The surface covered by this nanobody in the models lay on a ThiamineS protein from Micrococcales, and took in several strands, part of a helix and nearby loops, including the C-terminal tail.

Target sequence: MAELHTRTAPGGTAGVDGRDRAPRTVTVRYFAAAEEVTGRSEEELVVAGGTIRDLRAALLARYGDAMGAVVRTGSFLVDGVVETDDAAPLAGRVDVLPPFAGG

Starting nanobody: DVQLVESGGGLVQAGGSLGLSCAASGTIYSINMMGWYRQAPGKQREMVATSMSGGRTYYADSAKGRFTISRDNAKNTVYLQMNSLKPEDTAVYYCNYMALTARGRVEDYWGQGTQVTVSS

This is the structural model for those sequences.
């Protein structure tokens, strides 16, 4: 029995379902622990999707468990704005920072 | 805006020590990251050490065991004590300040740099 034939999205907003996963190039800058793990300050990374969750997955796939530790506790900045929601959309530049203390 | 003033660079013989300082002034936020980066001729800028306002520090492998980053939050100043210097530590050292603003934006500032030259 397949439930996939039951559609609930009659269209509207462009290209957000799983079949429209065109790769996106994101400029990623690395700081502190992330720079140590990657060995670089910046790179262009191809991400199969448009959210922080997708970027997190791409980073884990590329750099493994060491990156997992960094991104689990760290912060992502999307065009300079801290994004804590994994569903938040990506933009052209993302920074990977260690956790900010305080606040 | 934030302004950064580095000081403490200079010429030192291999095996010697040198202390750098960087004072931040202007619009200062309590949640911030200050660090030291360096760039040698023909090389990319690389992290040396980073200090979070909450106390955590990070070091490049090349700096571990020789360099110590510290900070004085009351003065918004970060320090880098460099010991056992080697000629390969020769570079322009840059102070970096990143802060989380009240609107959730991170601001990113760089100093003009201070030259460190280690002679053999």
């Amino acid at each position: 029995m397949a439930e996939l034939h039951t559609r609930t999205a009659p269209g509207g907003t462009a290209g957000v379902d799983g079949r429209d996963r065109a790769p996106r190039t994101v400029t990623v800058r690395y700081f502190a622990a992330a720079e140590e793990v990657t060995g670089r300050s910046e790179e262009e990374l191809v991400v199969a999707g448009g959210t922080i969750r997708d970027l997190r997955a791409a980073l884990l796939a590329r750099y493994g468990d060491a990156m997992g530790a960094v991104v689990r506790t760290g912060s992502f900045l999307v065009d300079g704005v801290v994004e804590t929601d994994d569903a938040a959309p990506l933009a052209g530049r993302v920074d990977v920072l260690p956790p900010f203390a305080g606040g | 805006d934030v302004q950064l003033v580095e000081s403490g660079g200079g010429l030192v013989q291999a095996g010697g020590s040198l202390g750098l300082s960087c004072a931040a002034s202007g619009t200062i936020y309590s949640i911030n990251m200050m660090g030291w980066y360096r760039q040698a001729p023909g090389k990319q800028r690389e992290m040396v050490a980073t200090s979070m306002s909450g106390g955590r520090t990070y070091y490049a492998d090349s700096a571990k065991g020789r360099f110590t980053i510290s900070r004085d939050n009351a003065k918004n100043t970060v320090y880098l004590q460099m010991n056992s210097l080697k000629p390969e530590d020769t570079a322009v050292y840059y102070c970096n300040y990143m802060a989380l603003t009240a609107r959730g934006r991170v601001e990113d500032y760089w100093g003009q740099g201070t030259q460190v030259t280690v002679s053999s």

Every complex structure and binding outcome here was computed, and none was measured. Numbering runs sequentially along each chain and follows no antibody scheme. Residues belong to the binder unless assigned to the target, and each design was compared with the parent sequence, the best one up to that point.

## Design 1: T50S+S53M+Y58F

These CDR2 substitutions removed a methyl group from Thr50, replaced Ser53 with a long nonpolar chain and stripped the hydroxyl from Tyr58. The starting nanobody could not be placed reliably on the target, so its contacts were unknown. In this variant, predicted recognition of the target was poorer. Its placement was also uncertain, leaving the loss unexplained.

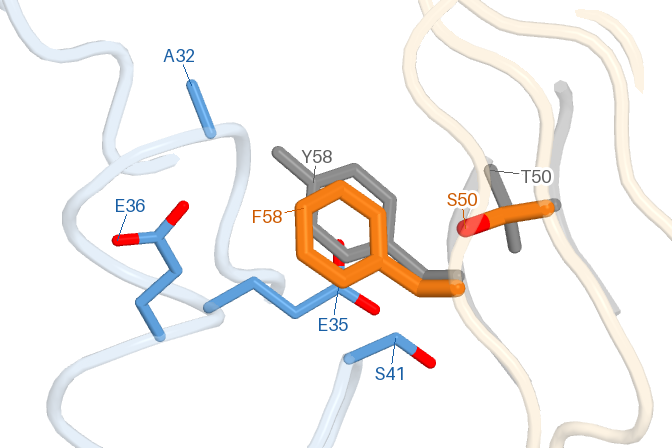
Y58F and T50S near target Ala32, Glu35, Glu36 and Ser41, with the old binder overlaid on the new pose, old side chains in gray, new ones in orange and target residues in blue. Dashes in these pictures mark polar contacts in a single prediction; the description keeps to bonds found in a majority of the models.

## Design 2: G104L

Gly104, a flexible CDR3 residue with no known partner, became leucine. With G104L, predicted binding held about steady. Leu104 lay against target Val82, and their backbones shared a hydrogen bond. These contacts brought no clear advantage, and the parent sequence stayed unchanged.

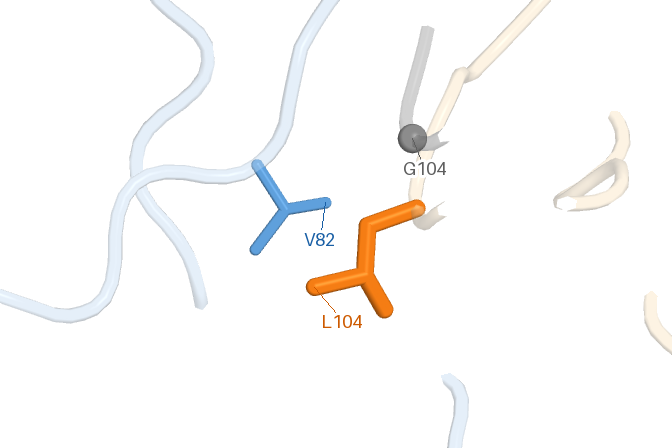
G104L beside target Val82.

## Design 3: M52W+L100F+G104L

The same leucine was combined with aromatic replacements for Met52 in CDR2 and Leu100 in CDR3. The set was predicted to make a looser binder than the parent sequence. No dependable binding mode emerged. Since G104L alone had been neutral, one or both rings were probably responsible.

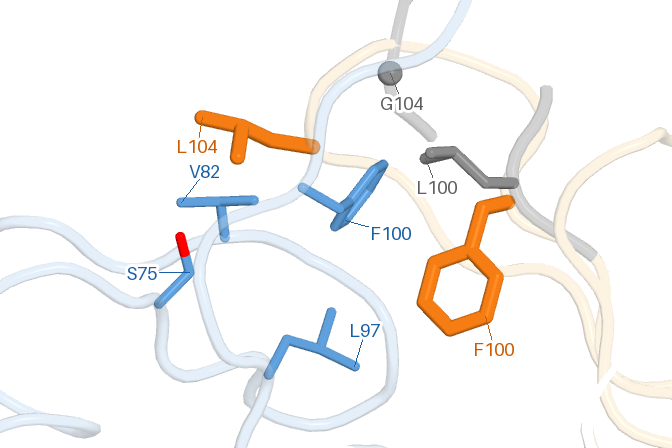
G104L and L100F near target Ser75, Val82, Leu97 and Phe100, with the old binder overlaid.

## Design 4: M33F

In CDR1, flexible Met33 gave way to a rigid phenyl ring. Modelled recognition was poorer in the M33F variant. The complex remained too uncertain to show why.

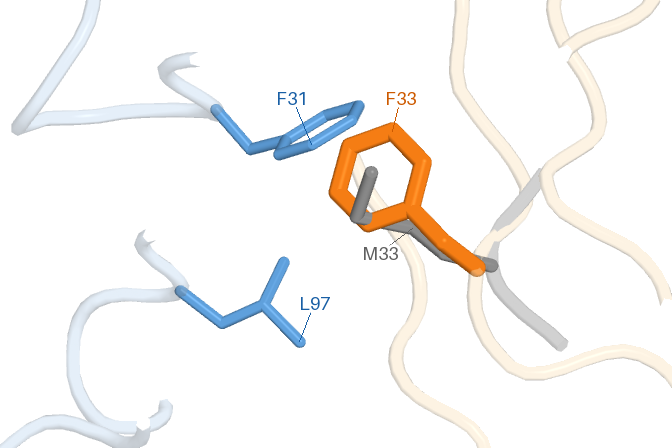
M33F near target Phe31 and Leu97, with the old binder overlaid.

## Design 5: M52L

Met52 in CDR2 became leucine, also nonpolar but shorter and branched. With M52L, computed binding weakened. There were no trustworthy contacts to account for the drop.

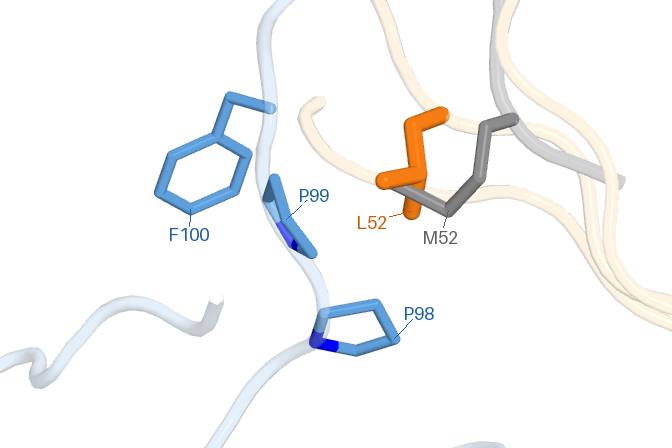
M52L near target Pro98, Pro99 and Phe100.

## Design 6: V106M

Compact Val106 in CDR3 was exchanged for the longer methionine. V106M was expected to loosen binding. Again the nanobody's position was unresolved, and so was the cause.

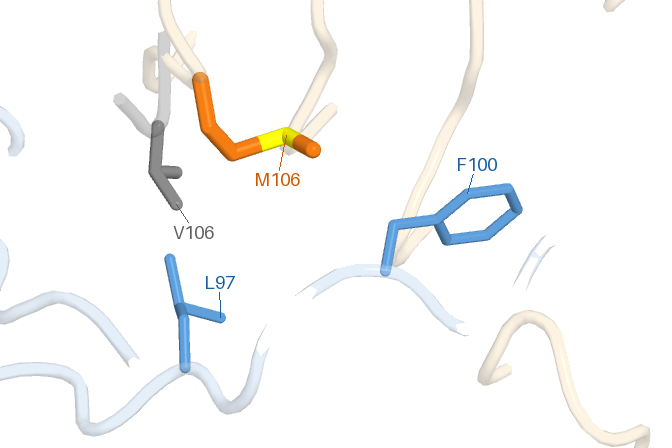
V106M near target Leu97 and Phe100, with the old binder overlaid.

## Design 7: I31V+D108V

Ile31 in CDR1 was shortened by one carbon, and Asp108 in CDR3 traded its negative charge for a nonpolar branch. This variant's predicted recognition was poorer. Without a credible complex, neither substitution could be singled out, and the starting nanobody remained the parent sequence.

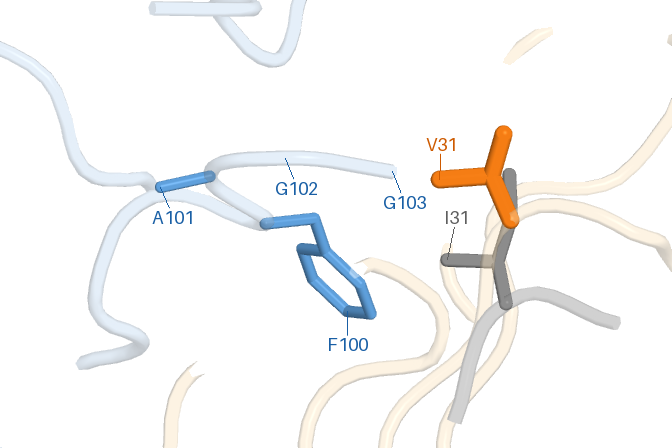
I31V near target Phe100, Ala101, Gly102 and Gly103.

## Design 8: G54D+D108E

Gly54 in CDR2 acquired an acidic side chain, while Asp108 grew by one carbon and kept its charge. With G54D+D108E, predicted binding improved greatly, and this design became the parent sequence.

The nanobody now sat in a well-defined position. Glu108 formed a salt bridge with target Arg29, whereas Asp54 only grazed target Ala101. Glutamate's extra reach may have brought the opposite charges together, although the two substitutions were not tested separately.

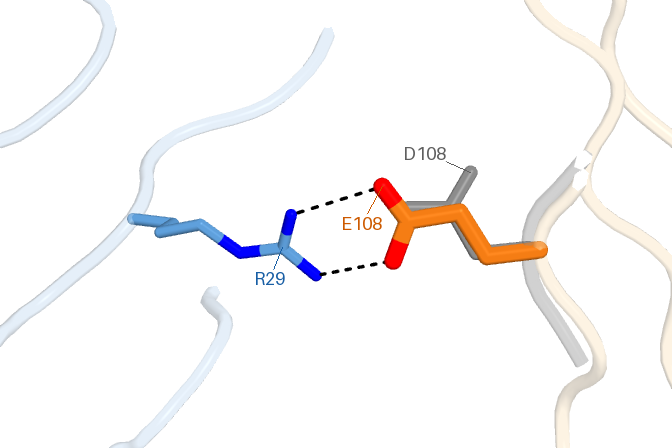
D108E beside target Arg29.

## Design 9: M98F+V106F

Two CDR3 residues became phenylalanine. Met98 had rested on target Phe31 and Leu97. Val106 had touched target Leu77 and Leu97, with a backbone hydrogen bond to target Gly80. The pair was predicted to make a far looser binder. The defined binding mode disappeared, perhaps because at least one ring fitted this hydrophobic patch badly.

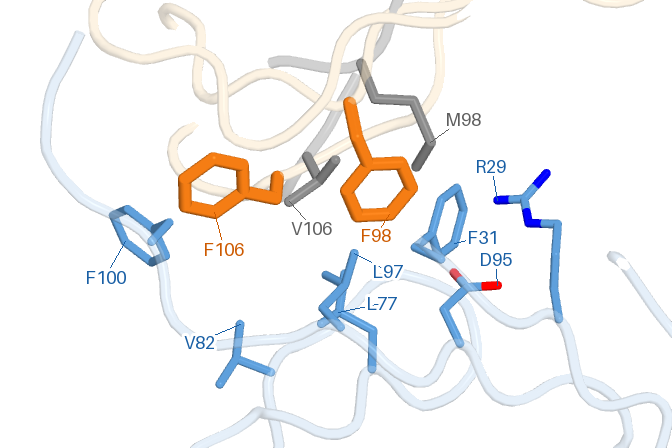
V106F and M98F near target Phe31, Leu77, Val82, Leu97 and Phe100.

## Design 10: M33I+M98F+V106W

Met33, which had contacted target Phe31, Pro98 and Phe100, became a branched isoleucine. Met98 and Val106, both previously against target Leu97, became aromatic. Modelled recognition was far poorer in this variant, which had no reliable placement. Crowding was plausible, but could not be traced to one substitution.

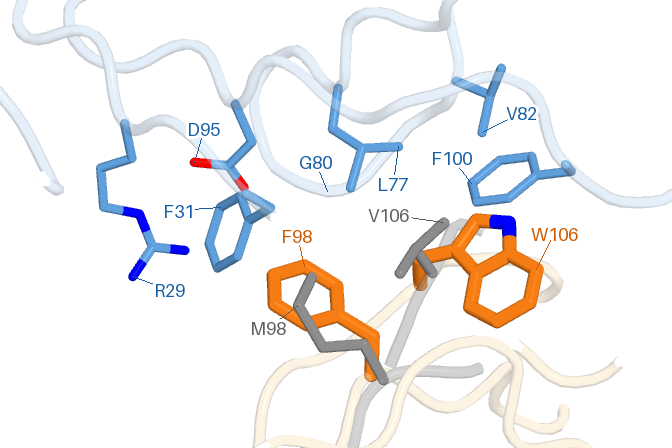
V106W and M98F near target Phe31, Leu77, Gly80, Val82 and Phe100.

## Design 11: M52W+V106W

Tryptophan replaced both Met52, which had lain on target Pro98 and Phe100, and Val106, the neighbour of target Leu77 and Leu97. With M52W+V106W, computed binding weakened.

Both rings kept the old contacts, and Trp52 also reached target Phe31. However, the nanobody shifted. Arg56 met target Pro98, but Met33 left target Pro98 and Phe100, and framework Tyr37 lost its hydrogen bond to target Glu35. Accommodating the bulk seemed to cost contacts elsewhere.

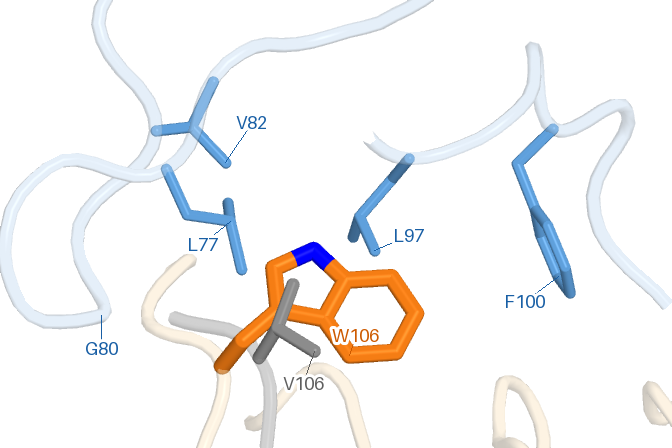
V106W among target Leu77, Gly80, Val82, Leu97 and Phe100.

## Design 12: I31V+T50N+M98T

Ile31, against target Phe100, was shortened, and Thr50, which had skimmed target Ala32 and Glu35, became asparagine. Met98, spanning target Phe31 and Leu97, became a small polar threonine. Together these were expected to loosen binding.

Val31 and Asn50 kept similar contacts, but Thr98 retained only target Phe31. Val106 also reached that ring, while framework Met47 lost a backbone hydrogen bond to target Ser41. Thinner nonpolar coverage from position 98 may have contributed.

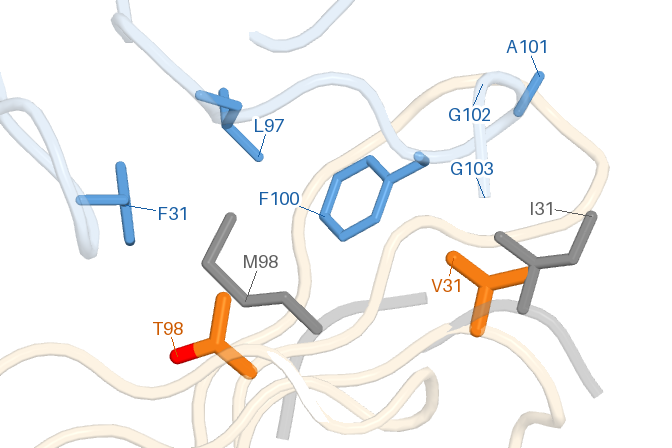
M98T and I31V near target Phe31, Leu97, Phe100 and Ala101.

## Design 13: R103P

Arg103 in CDR3, which had no lasting contact with the target, became proline. In the R103P variant, predicted recognition was better, and the substitution joined the parent sequence.

Pro103 made no consistent contact either. Met33 exchanged target Pro98 for Leu97, and Arg56 hydrogen-bonded to the backbone of target Phe100. Meanwhile, Met52 left target Pro98, Tyr37 lost its bond to target Glu35, and Glu108 neared the like-charged target Asp95. These mixed changes did not explain the gain. Proline restricts the backbone and may have favored a suitable loop shape.

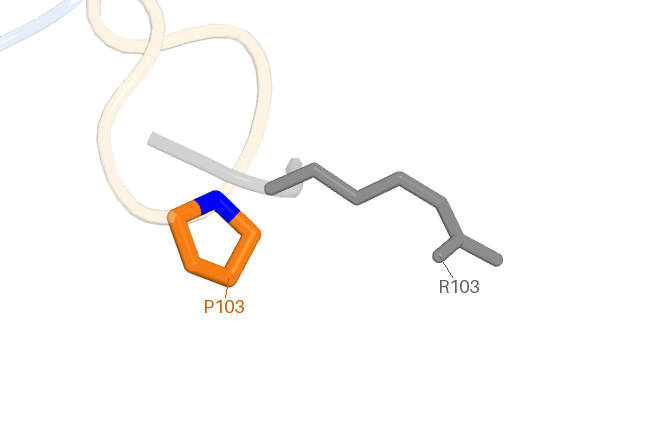
R103P with the old binder overlaid and no target residue close enough to draw.

## Design 14: M98F+V106W+E108D

Rings replaced Met98, then on target Phe31, and Val106, then on target Leu77 and Phe100. Glu108, the partner of target Arg29, was shortened. With these substitutions, modelled binding weakened sharply. No dependable complex remained, so added bulk and reduced reach were both possible causes.

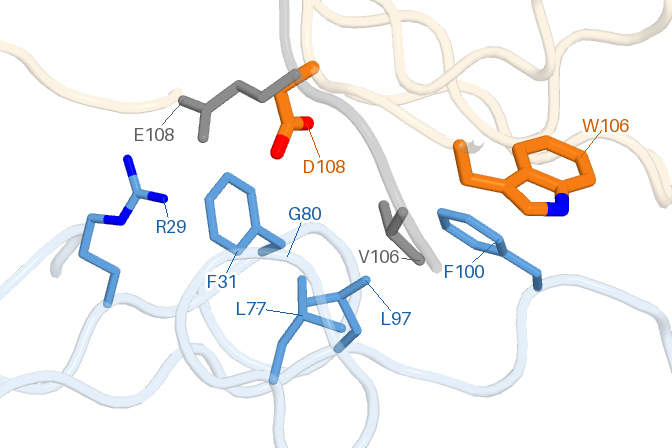
V106W and E108D overlaid on the earlier pose, near target Arg29, Leu77, Leu97 and Phe100.

## Design 15: Y29F+G104L+V106F

Tyr29 in CDR1, with no stable target partner, lost its hydroxyl. Gly104, backbone-bonded to target Val82, became leucine, and Val106, against target Leu77 and Phe100, became phenylalanine. The trio was predicted to make a tighter binder and was carried forward.

Phe29 still lacked a steady contact. Leu104 added packing against target Val82, and Phe106 spanned target Leu77, Val82, Leu97 and Phe100, with both backbone bonds preserved. Tyr37 regained target Glu35, Met52 regained target Pro98, and Glu108 moved away from target Asp95, although Arg56 and Leu100 lost contact with target Phe100.

Fuller hydrophobic coverage probably helped, but no substitution could be credited alone. The result also pointed to M98F, or its pairing with V106F, as the problem in design 9.

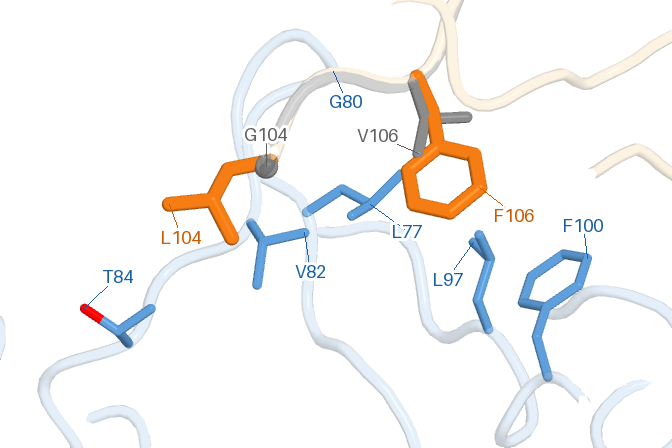
V106F and G104L among target Leu77, Gly80, Val82, Leu97 and Phe100.

## Design 16: M98F+L104G+E108D

Met98, on target Phe31, became phenylalanine. Leu104, on target Val82, reverted to glycine, and Glu108, paired with target Arg29, reverted to aspartate. Predicted recognition was far poorer in this variant.

Phe98 touched target Phe31, Leu77 and Leu97, and Asp108 kept the salt bridge, but Gly104 retained only its backbone bond. Thr50 left target Ala32, and Lys64 left target Glu36. The ring may have disturbed the wider fit despite gaining neighbours, though the contacts did not fully explain so large a loss.

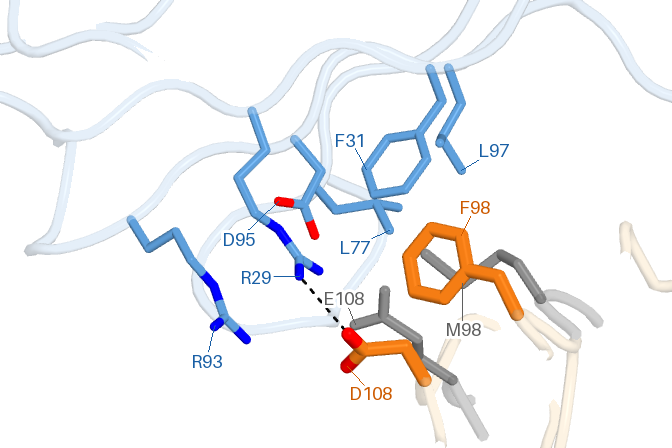
M98F and E108D near target Arg29, Phe31, Leu77 and Leu97.

## What the predictions favored

Design 15 was the best overall, with far better predicted binding than the starting nanobody. It carried Y29F+G54D+R103P+G104L+V106F+D108E.

Final sequence: DVQLVESGGGLVQAGGSLGLSCAASGTIFSINMMGWYRQAPGKQREMVATSMSDGRTYYADSAKGRFTISRDNAKNTVYLQMNSLKPEDTAVYYCNYMALTAPLRFEEYWGQGTQVTVSS

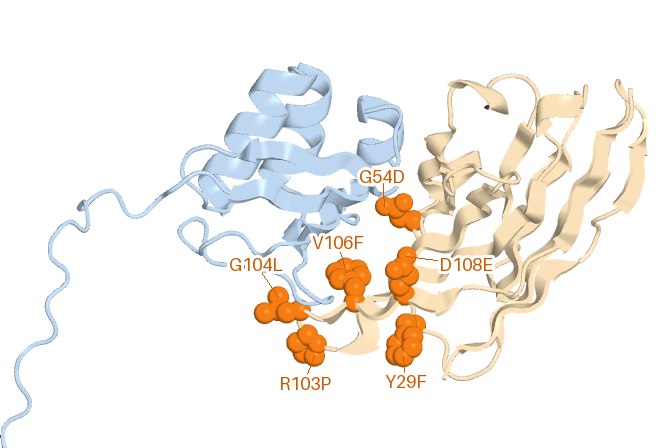
The whole final complex, with the target in pale blue, the binder in pale orange and side chains that differ from the start as orange spheres.

The predictions favored a nonpolar centre: Phe106 and Leu104 over the patch around target Leu77 and Val82, with their backbones bonded to target Gly80 and Val82. Flexible Met33 and Met98 covered target Phe31, while Ile31, Met33 and Met52 met target Phe100. Proline was preferred to arginine at binder position 103.

Around this centre, the favored design placed Glu108 against target Arg29, and Asp54 and Arg56 along the backbone of the target's tail. Tyr37, Tyr58 and Tyr59 engaged the helix carrying target Glu35 and Glu36.

The predictions argued against replacing the binder's methionines at 33, 52 and 98, or shortening or neutralizing the acid at 108. Tryptophan at 106 appeared only in poorer designs, and M98F only in far poorer ones. Most of these warnings came from combined substitutions, and only M33F and M52L among them were tested alone.